# Swapping side chains on a minibinder for arsenate reductase ArsC

The target is ArsC, an enzyme that reduces arsenate to arsenite.

Target sequence: MAKIKVLFVCSENTTRSQMAQAWLTHLCGDRFEAHSAGIHPGKEVHPFAVRVMKEVGIDLSAHRTQSVFDVYKSGAVFNYIITVCDQASAEKCPVFLGLVRQIHWDVPDPSDHGGSDQEELQAMREMRDAMRDSIEQWCLQSKDSLNHTP

Starting binder, 86 residues: SLLKEVKRKAKRLLRKAKKGKLSHVDLFQALVVGKALFRVPVDKKWRRKTLKTFPKGAKKSIKKPEIKKKHGKTAKEMLKEIRKLQ

In silico complex, binder last:
């Protein structure tokens, strides 16, 4: 059967949406096809995101960033669009109309810390693990029940 | 509902478009919402006026320094796509 297509959206597509995509692929890739994009895409996946995901056996090194406009131009359609950004950004996020459900997960940007590299890495690990839990909880639901955040 | 959400966003975008104050995100939103206006039961005269206003407002908005500096190429591409909706 066709996989359920999911687009994760964050501001830059360098951390949160990349990790969400990777976790959904890792945990539920037999049922889901995961994609990600950014509103204002950064140049590359954040090196710390690559590093902390490698710690748990997931390789982001070949992942690239892309804009929501690039996704729109591609003609890709999705069953779900999940915004993984703070609440204020969610109200300004694009509406992807059609047969798509748009869901918001309030996930602060770990890169907004003004701390040392070690502090940013630790914040990144915490977000990595919280994202895993949210994705696992979400994708274990039945297809007909996938309307809520965890 | 989908109709209510599309109308709400379209009205907000119209207000910003008339002032030439569409942000980079608003440009993409104008494209998506403008396309959706053909899929929801809205007044046809209002839809036509809205779809004429979006590209005019987008053209004014992309001249602003904040968009021109960071997003100029992409903003011009979005304007081209918004114009196709007419």
């Amino acid at each position: 059967m066709a996989k359920i297509k999911v687009l994760f959206v964050c501001s830059e597509n360098t951390t949160r949406s990349q990790m969400a995509q990777a976790w959904l692929t890792h945990l539920c890739g037999d049922r889901f096809e995961a994609h990600s994009a950014g509103i204002h895409p950064g140049k590359e996946v954040h090196p710390f995101a690559v590093r902390v995901m490698k710690e748990v056996g997931i390789d982001l090194s070949a992942h690239r960033t892309q804009s929501v406009f690039d996704v729109y131009k591609s003609g890709a359609v999705f069953n779900y669009i999940i915004t993984v950004c703070d609440q204020a950004s969610a109200e300004k996020c694009p509406v992807f109309l059609g047969l798509v459900r748009q869901i918001h997960w309030d996930v602060p940007d770990p890169s907004d810390h003004g701390g040392s590299d070690q502090e940013e890495l630790q914040a990144m690990r915490e977000m990595r693990d919280a994202m895993r839990d949210s994705i696992e909880q979400w994708c274990l639901q039945s297809k007909d029940s996938l309307n809520h955040t965890p | 509902s989908l109709l209510k959400e599309v109308k709400r966003k379209a009205k907000r975008l119209l207000r910003k478009a008339k002032k030439g104050k569409l942000s980079h995100v608003d440009l993409f939103q104008a494209l998506v919402v403008g396309k959706a206006l053909f899929r929801v039961p809205v007044d046809k005269k209002w839809r036509r006026k809205t779809l004429k206003t979006f590209p005019k407002g987008a053209k004014k908005s992309i001249k602003k320094p904040e968009i021109k500096k960071k997003h100029g190429k992409t903003a011009k591409e979005m304007l081209k796509e918004i114009r196709k909706l007419q």

The site on ArsC combines a helical patch (V68, F69, Y72, K73) with loop residues I39, H40, K92 and P94 through L99. Every structure and binding effect here is computed by a predictive model, not measured.

Each step alters the current lead, the best binder so far, and its swaps carry forward only if the variant takes over that role.

## Step 1: E77L

Q: What does leucine do in place of this helix 4 glutamate?

A: It is predicted to be harmful. E77 lies against target F69 and forms a salt bridge with target K73. Leucine cannot pair charges, which may explain why the variant has no reliable placement.

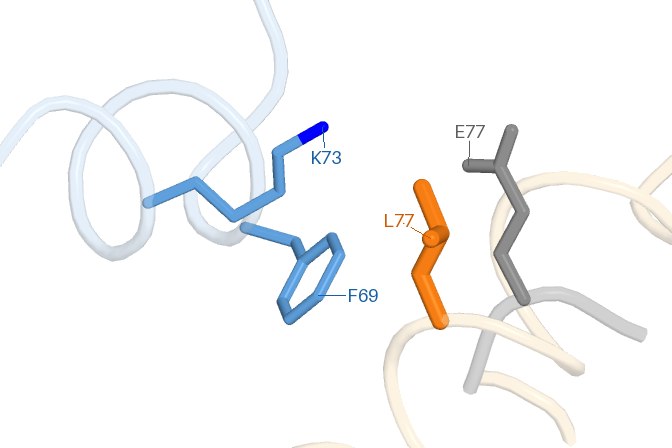
E77L beside target F69 and K73, with the old side chain gray, the new one orange and target residues blue. Each close-up shows one of several predicted models, with close polar atoms joined by dashes; the text goes by what most predictions agree on, which may be fewer bonds.

## Step 2: V6T

Q: Does trading valine for threonine matter in helix 1?

A: The swap is predicted to be tolerated. Both side chains rest on target L97, probably because their branched shapes are alike.

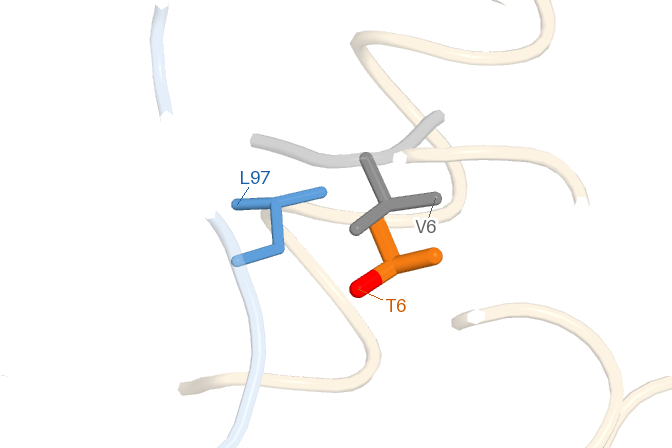
V6T near target L97.

## Step 3: E77Q

Q: How does glutamine, glutamate's neutral counterpart, fare at binder position 77?

A: Computed binding goes down, and the bound arrangement is uncertain. With both neutral replacements falling short, the charge that pairs with target K73 seems to matter.

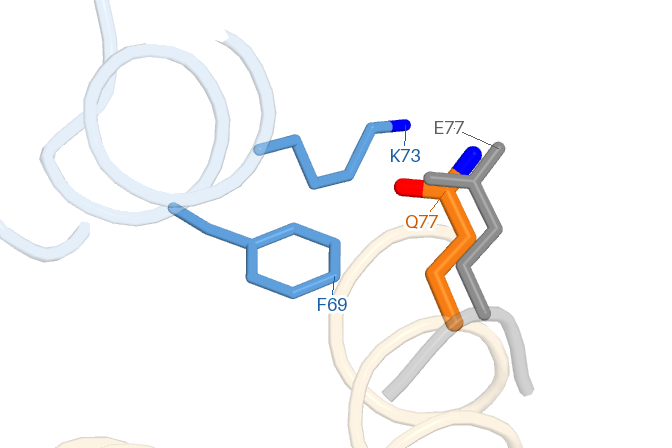
E77Q with target F69 and K73.

## Step 4: F28Q

Q: What happens when a helix 2 phenylalanine becomes glutamine?

A: The change is predicted to be severely damaging. F28 spans target V68, F69 and Y72 in the helix and P94 and F96 in the loop. The variant finds no convincing fit, plausibly because a polar amide cannot fill this hydrophobic hollow.

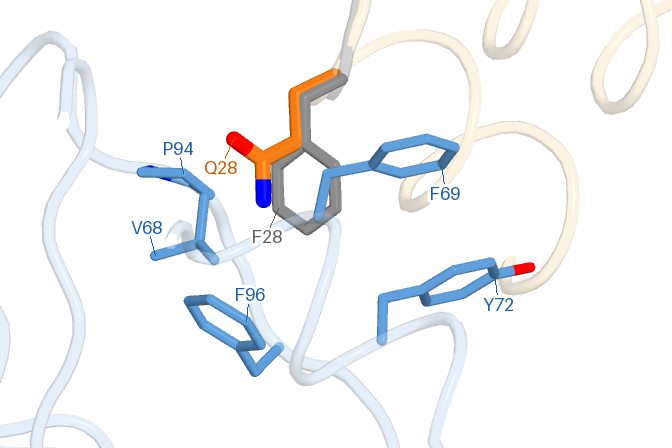
F28Q, overlaid on the earlier design's pose, among target V68, F69, Y72, P94 and F96.

## Step 5: V33W and K35W

Q: What comes of putting two tryptophans into helix 2?

A: The calculation strongly disfavors them. Beforehand, V33 grazes target L97 and K35 leans on target Y72; afterward, the binder cannot be placed with confidence. Crowding is possible, but neither swap can be blamed individually.

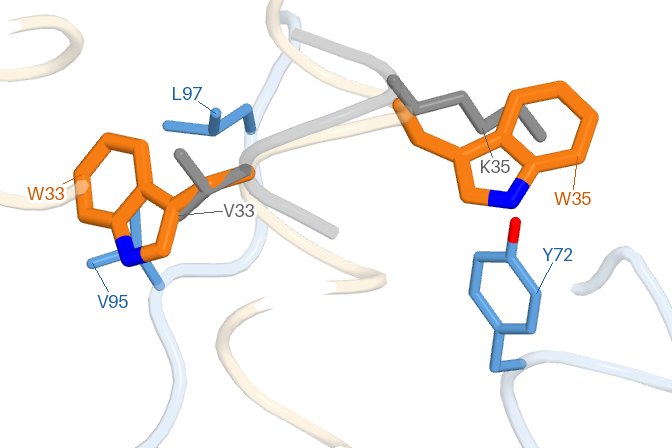
V33W and K35W, overlaid on the earlier design's pose, with target Y72, V95 and L97.

## Step 6: R12H and H71V

Q: How do histidine in helix 1 and valine in helix 4 perform together?

A: They are predicted to be harmless. Binder position 12 loses a faint contact with target E91, and V71 only brushes target H40, where H71 sat closely. Binder V25 meanwhile gains contact with target P94. The current lead stays.

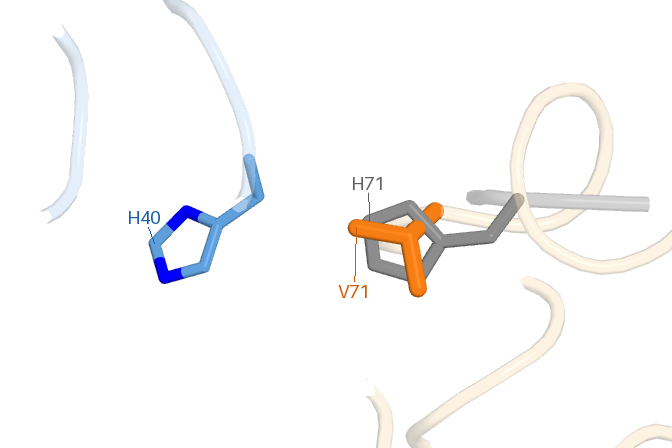
H71V next to target H40.

## Step 7: R12K

Q: And lysine alone at position 12 of helix 1?

A: Computed binding is essentially unchanged. Lysine makes no lasting target contact, suggesting that arginine's glancing touch on target E91 contributes little.

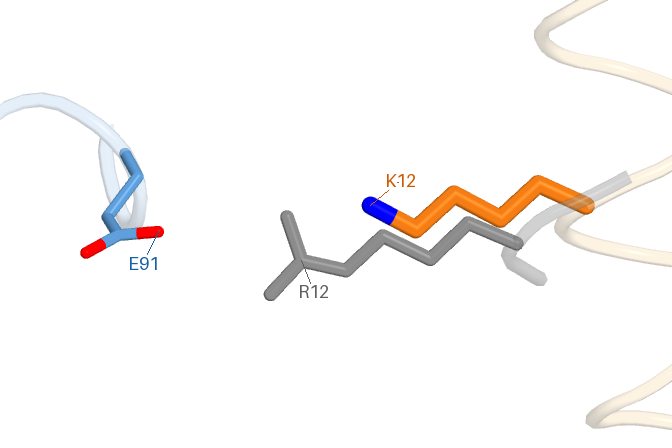
R12K with target E91.

## Step 8: K9E

Q: What does reversing this helix 1 charge do?

A: The variant is superior by the score and becomes the current lead. K9 lay against target V95, whereas E9 meets target L97. Elsewhere, binder H24 settles on target I39 and hydrogen-bonds to its backbone, while binder V25 reaches target P94. No new salt bridge appears, so the benefit may come from a small shift in how the binder sits.

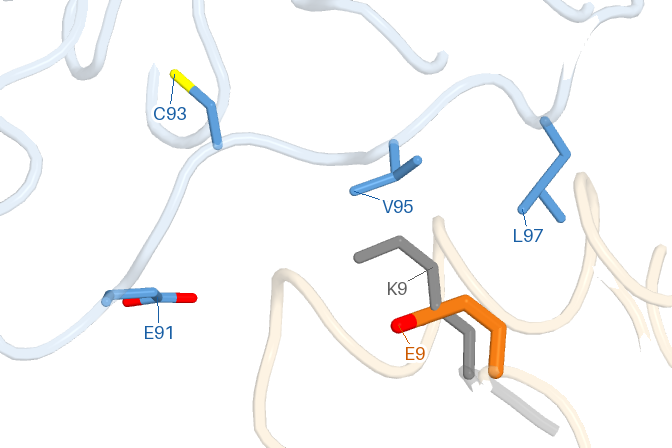
K9E amid target E91, C93, V95 and L97.

## Step 9: E81F

Q: How does an aromatic ring compare with glutamate at this helix 4 position?

A: Computed binding goes up sharply, and E81F joins K9E in the current lead. E81 touched only target F69, but F81 covers target F69, Y72 and K73. The ring probably suits these aromatic faces and the lysine's hydrocarbon stem. Binder K35 and E77 gain packing against target L99 and K73, respectively, while binder H24 loses its packing against target I39.

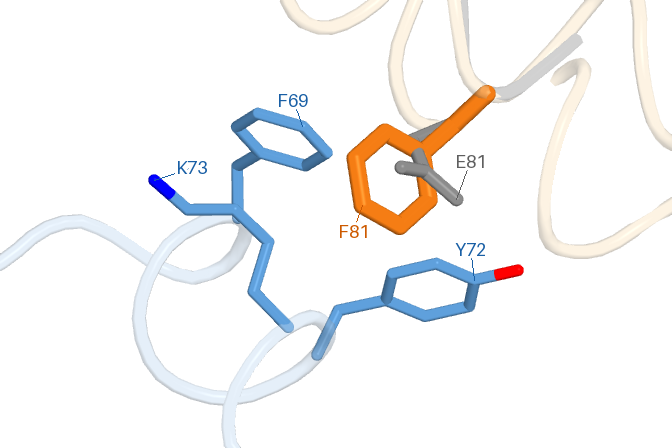
E81F with target F69, Y72 and K73.

## Step 10: H24Q

Q: What is the effect of glutamine replacing this helix 2 histidine?

A: The two designs are about level by the score. Glutamine still rests on target H40, although binder K35 slips off target L99. The swap is not kept.

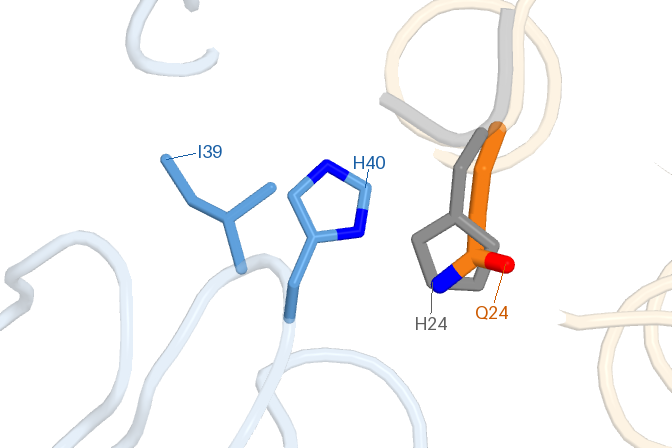
H24Q beside target I39 and H40.

## Step 11: E5I and V33Q

Q: What if helix 1 gains an isoleucine and helix 2 a glutamine?

A: The pair is predicted to be very harmful, leaving no dependable bound structure. In the current lead, E5 skims target L97 and V33 now sits firmly against it. Making that hydrophobic contact polar could be the cause, though the swaps are not tested separately.

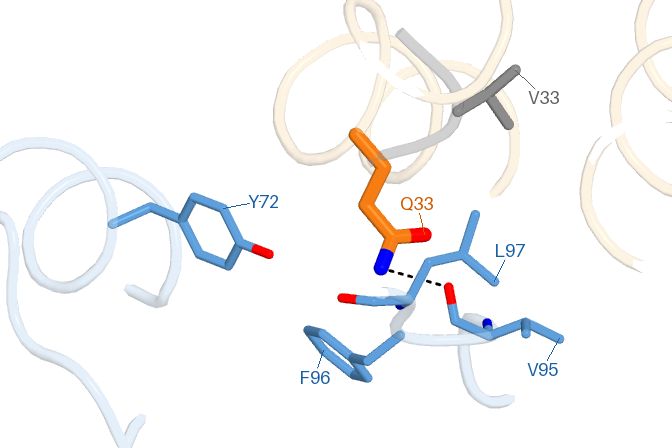
V33Q with target Y72, V95, F96 and L97.

## Step 12: M78L

Q: How does leucine do in place of methionine in helix 4?

A: It is far inferior by the score. M78 presses on target F69, and the variant's placement is unresolved. Both residues are hydrophobic, so methionine's reach and flexibility may be what count.

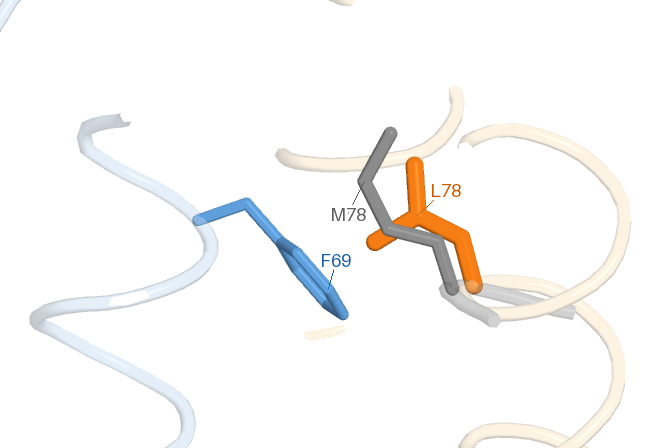
M78L near target F69.

## Step 13: T74F

Q: What does phenylalanine bring at this helix 4 threonine?

A: Computed binding goes down steeply. T74 only just reaches target F69 in the current lead, and F74 yields no trustworthy arrangement. The ring may lack room, but the contacts do not settle this.

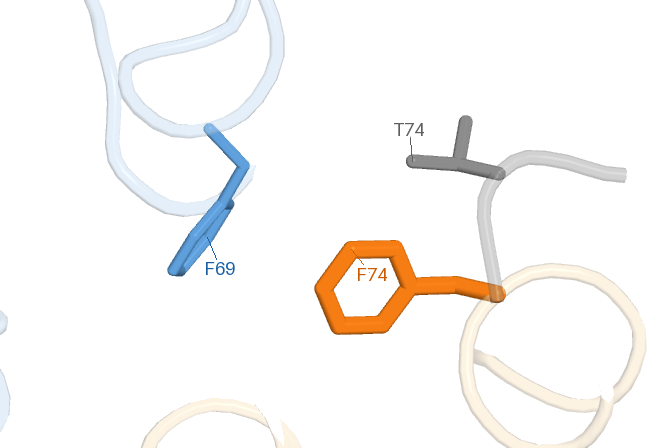
T74F near target F69.

## Step 14: H24W and V25E

Q: How do neighboring tryptophan and glutamate fare in helix 2?

A: Together they are predicted to be advantageous, and both enter the current lead. W24 keeps histidine's contact with target H40, adds packing on target I39 and hydrogen-bonds to that residue's backbone. Binder position 25, previously against target E91, now touches and hydrogen-bonds to target H40. Binder T74 also closes on target F69. A fuller grip on the loop is a likely explanation, with neither swap isolated.

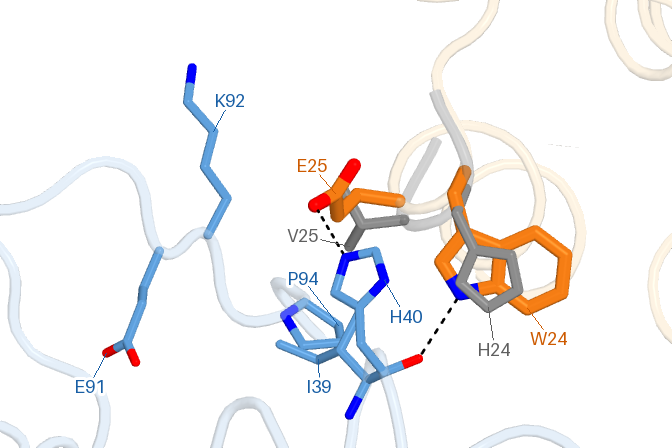
H24W and V25E among target I39, H40, E91, K92 and P94.

## Step 15: K35R

Q: Does it matter which positive residue occupies this helix 2 position?

A: Yes, the calculation disfavors arginine. K35 touches target Y72 and L99. R35 keeps Y72 and adds a hydrogen bond to it, but gives up L99. That loss may outweigh the gains, which include binder V6 meeting target L97, yet the same loss was harmless in step 10, so the contacts leave the result unexplained.

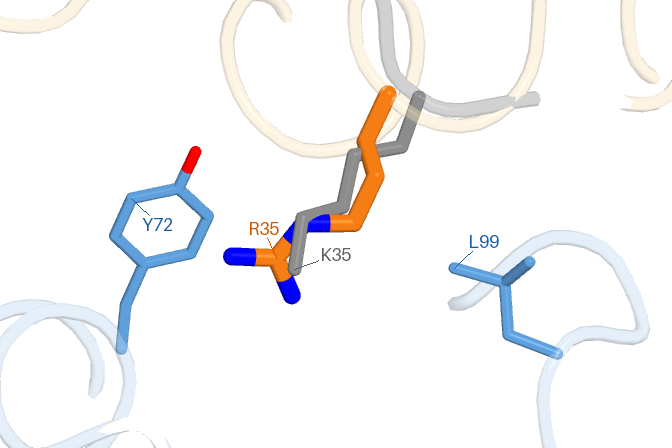
K35R with target Y72 and L99.

## Step 16: W24F

Q: What follows from a smaller ring at position 24 of helix 2?

A: The swap is predicted to be tolerated, and W24 stays. Phenylalanine retains target H40 but loses both the packing and the hydrogen bond at target I39. Those contacts therefore look dispensable, at least with binder E25 present.

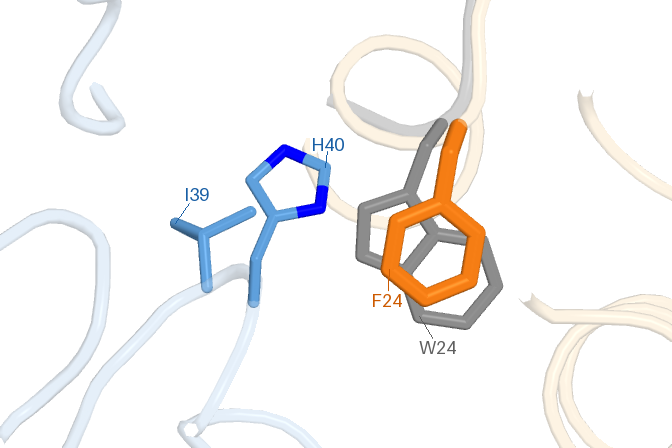
W24F beside target I39 and H40.

## Step 17: V6T

Q: How does this helix 1 swap behave in the current lead?

A: Computed binding again holds steady, so V6 remains. Either residue only grazes target L97, consistent with a peripheral role.

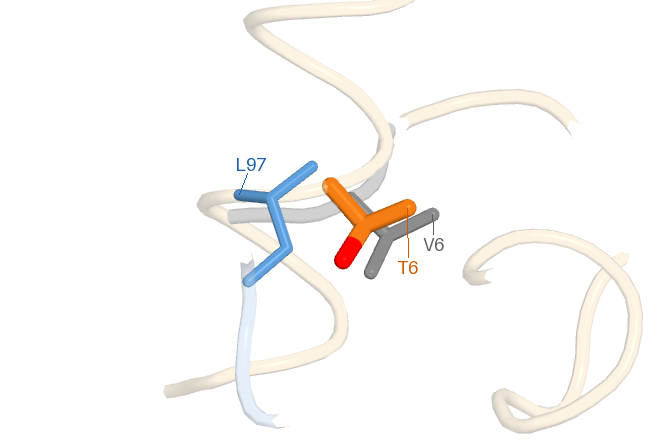
V6T with target L97.

## Step 18: Q29W

Q: What happens when tryptophan replaces this helix 2 glutamine?

A: It is predicted to be highly damaging. Q29 hydrogen-bonds to the backbone of target V95. W29 instead lies on target P94 and V95, while binder L2, E9 and V33 all lose their packing against target L97. The bulky ring may wedge the loop away.

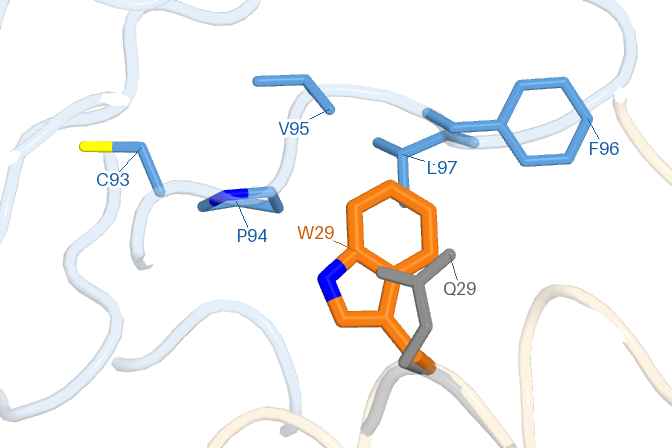
Q29W alongside target C93 through L97.

## Step 19: L31V and V32I

Q: What results from shortening one helix 2 side chain and lengthening its neighbor?

A: The variant is much inferior by the score. L31 reaches target F69 and Y72, but V31 reaches only Y72. I32 adds target V95 to valine's contacts with target F96 and L97, and binder V6 gains L97. Binder E77 stops packing against target K73 and approaches the like-charged target D70. Lost packing and repulsion may both contribute, and the swaps' effects cannot be separated.

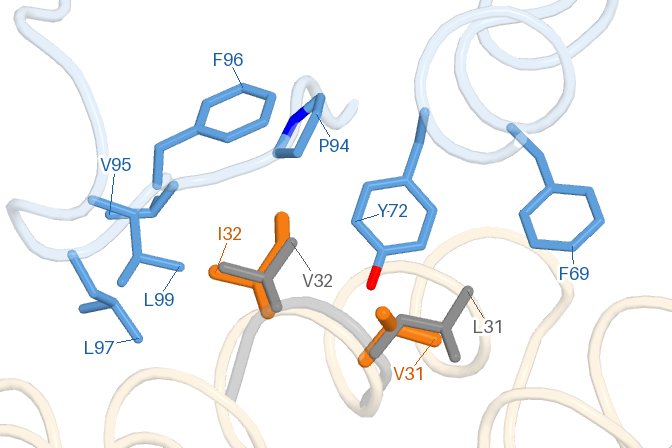
L31V and V32I with target F69, Y72, P94 through L97, and L99.

## The resulting design

The best design comes from step 14 and carries K9E, H24W, V25E and E81F. It is far superior to the start by the score, and its interface is predicted with confidence.

Final sequence: SLLKEVKREAKRLLRKAKKGKLSWEDLFQALVVGKALFRVPVDKKWRRKTLKTFPKGAKKSIKKPEIKKKHGKTAKEMLKFIRKLQ

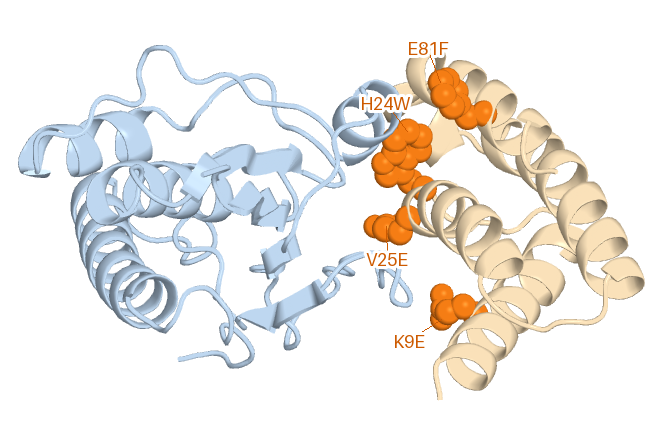
The whole final complex, with the target pale blue, the binder pale orange and side chains that differ from the start as orange spheres.

## What ArsC wants from a binder

The predictions favor hydrophobic cover around target F69 and Y72: aromatic rings at binder positions 28 and 81, methionine at 78 and probably leucine at 31. Nearby, they prefer binder E77 opposite target K73, lysine over arginine at binder position 35, and threonine over a large ring at 74.

Along the target's P94 to L99 loop, they favor binder Q29 bonding to the backbone, with V32 and V33 providing compact nonpolar contacts, though those valines are tested only in paired swaps. At target H40, they favor an aromatic residue at binder position 24 together with glutamate at 25. In helix 1, glutamate is preferred to lysine at 9, while 6 and 12 accept the modest changes tried.

The calculation argues against neutralizing binder E77, making F28 polar, or adding bulk at 29 or 74. Even conservative swaps facing target F69 and Y72, such as M78L and K35R, can lower predicted binding.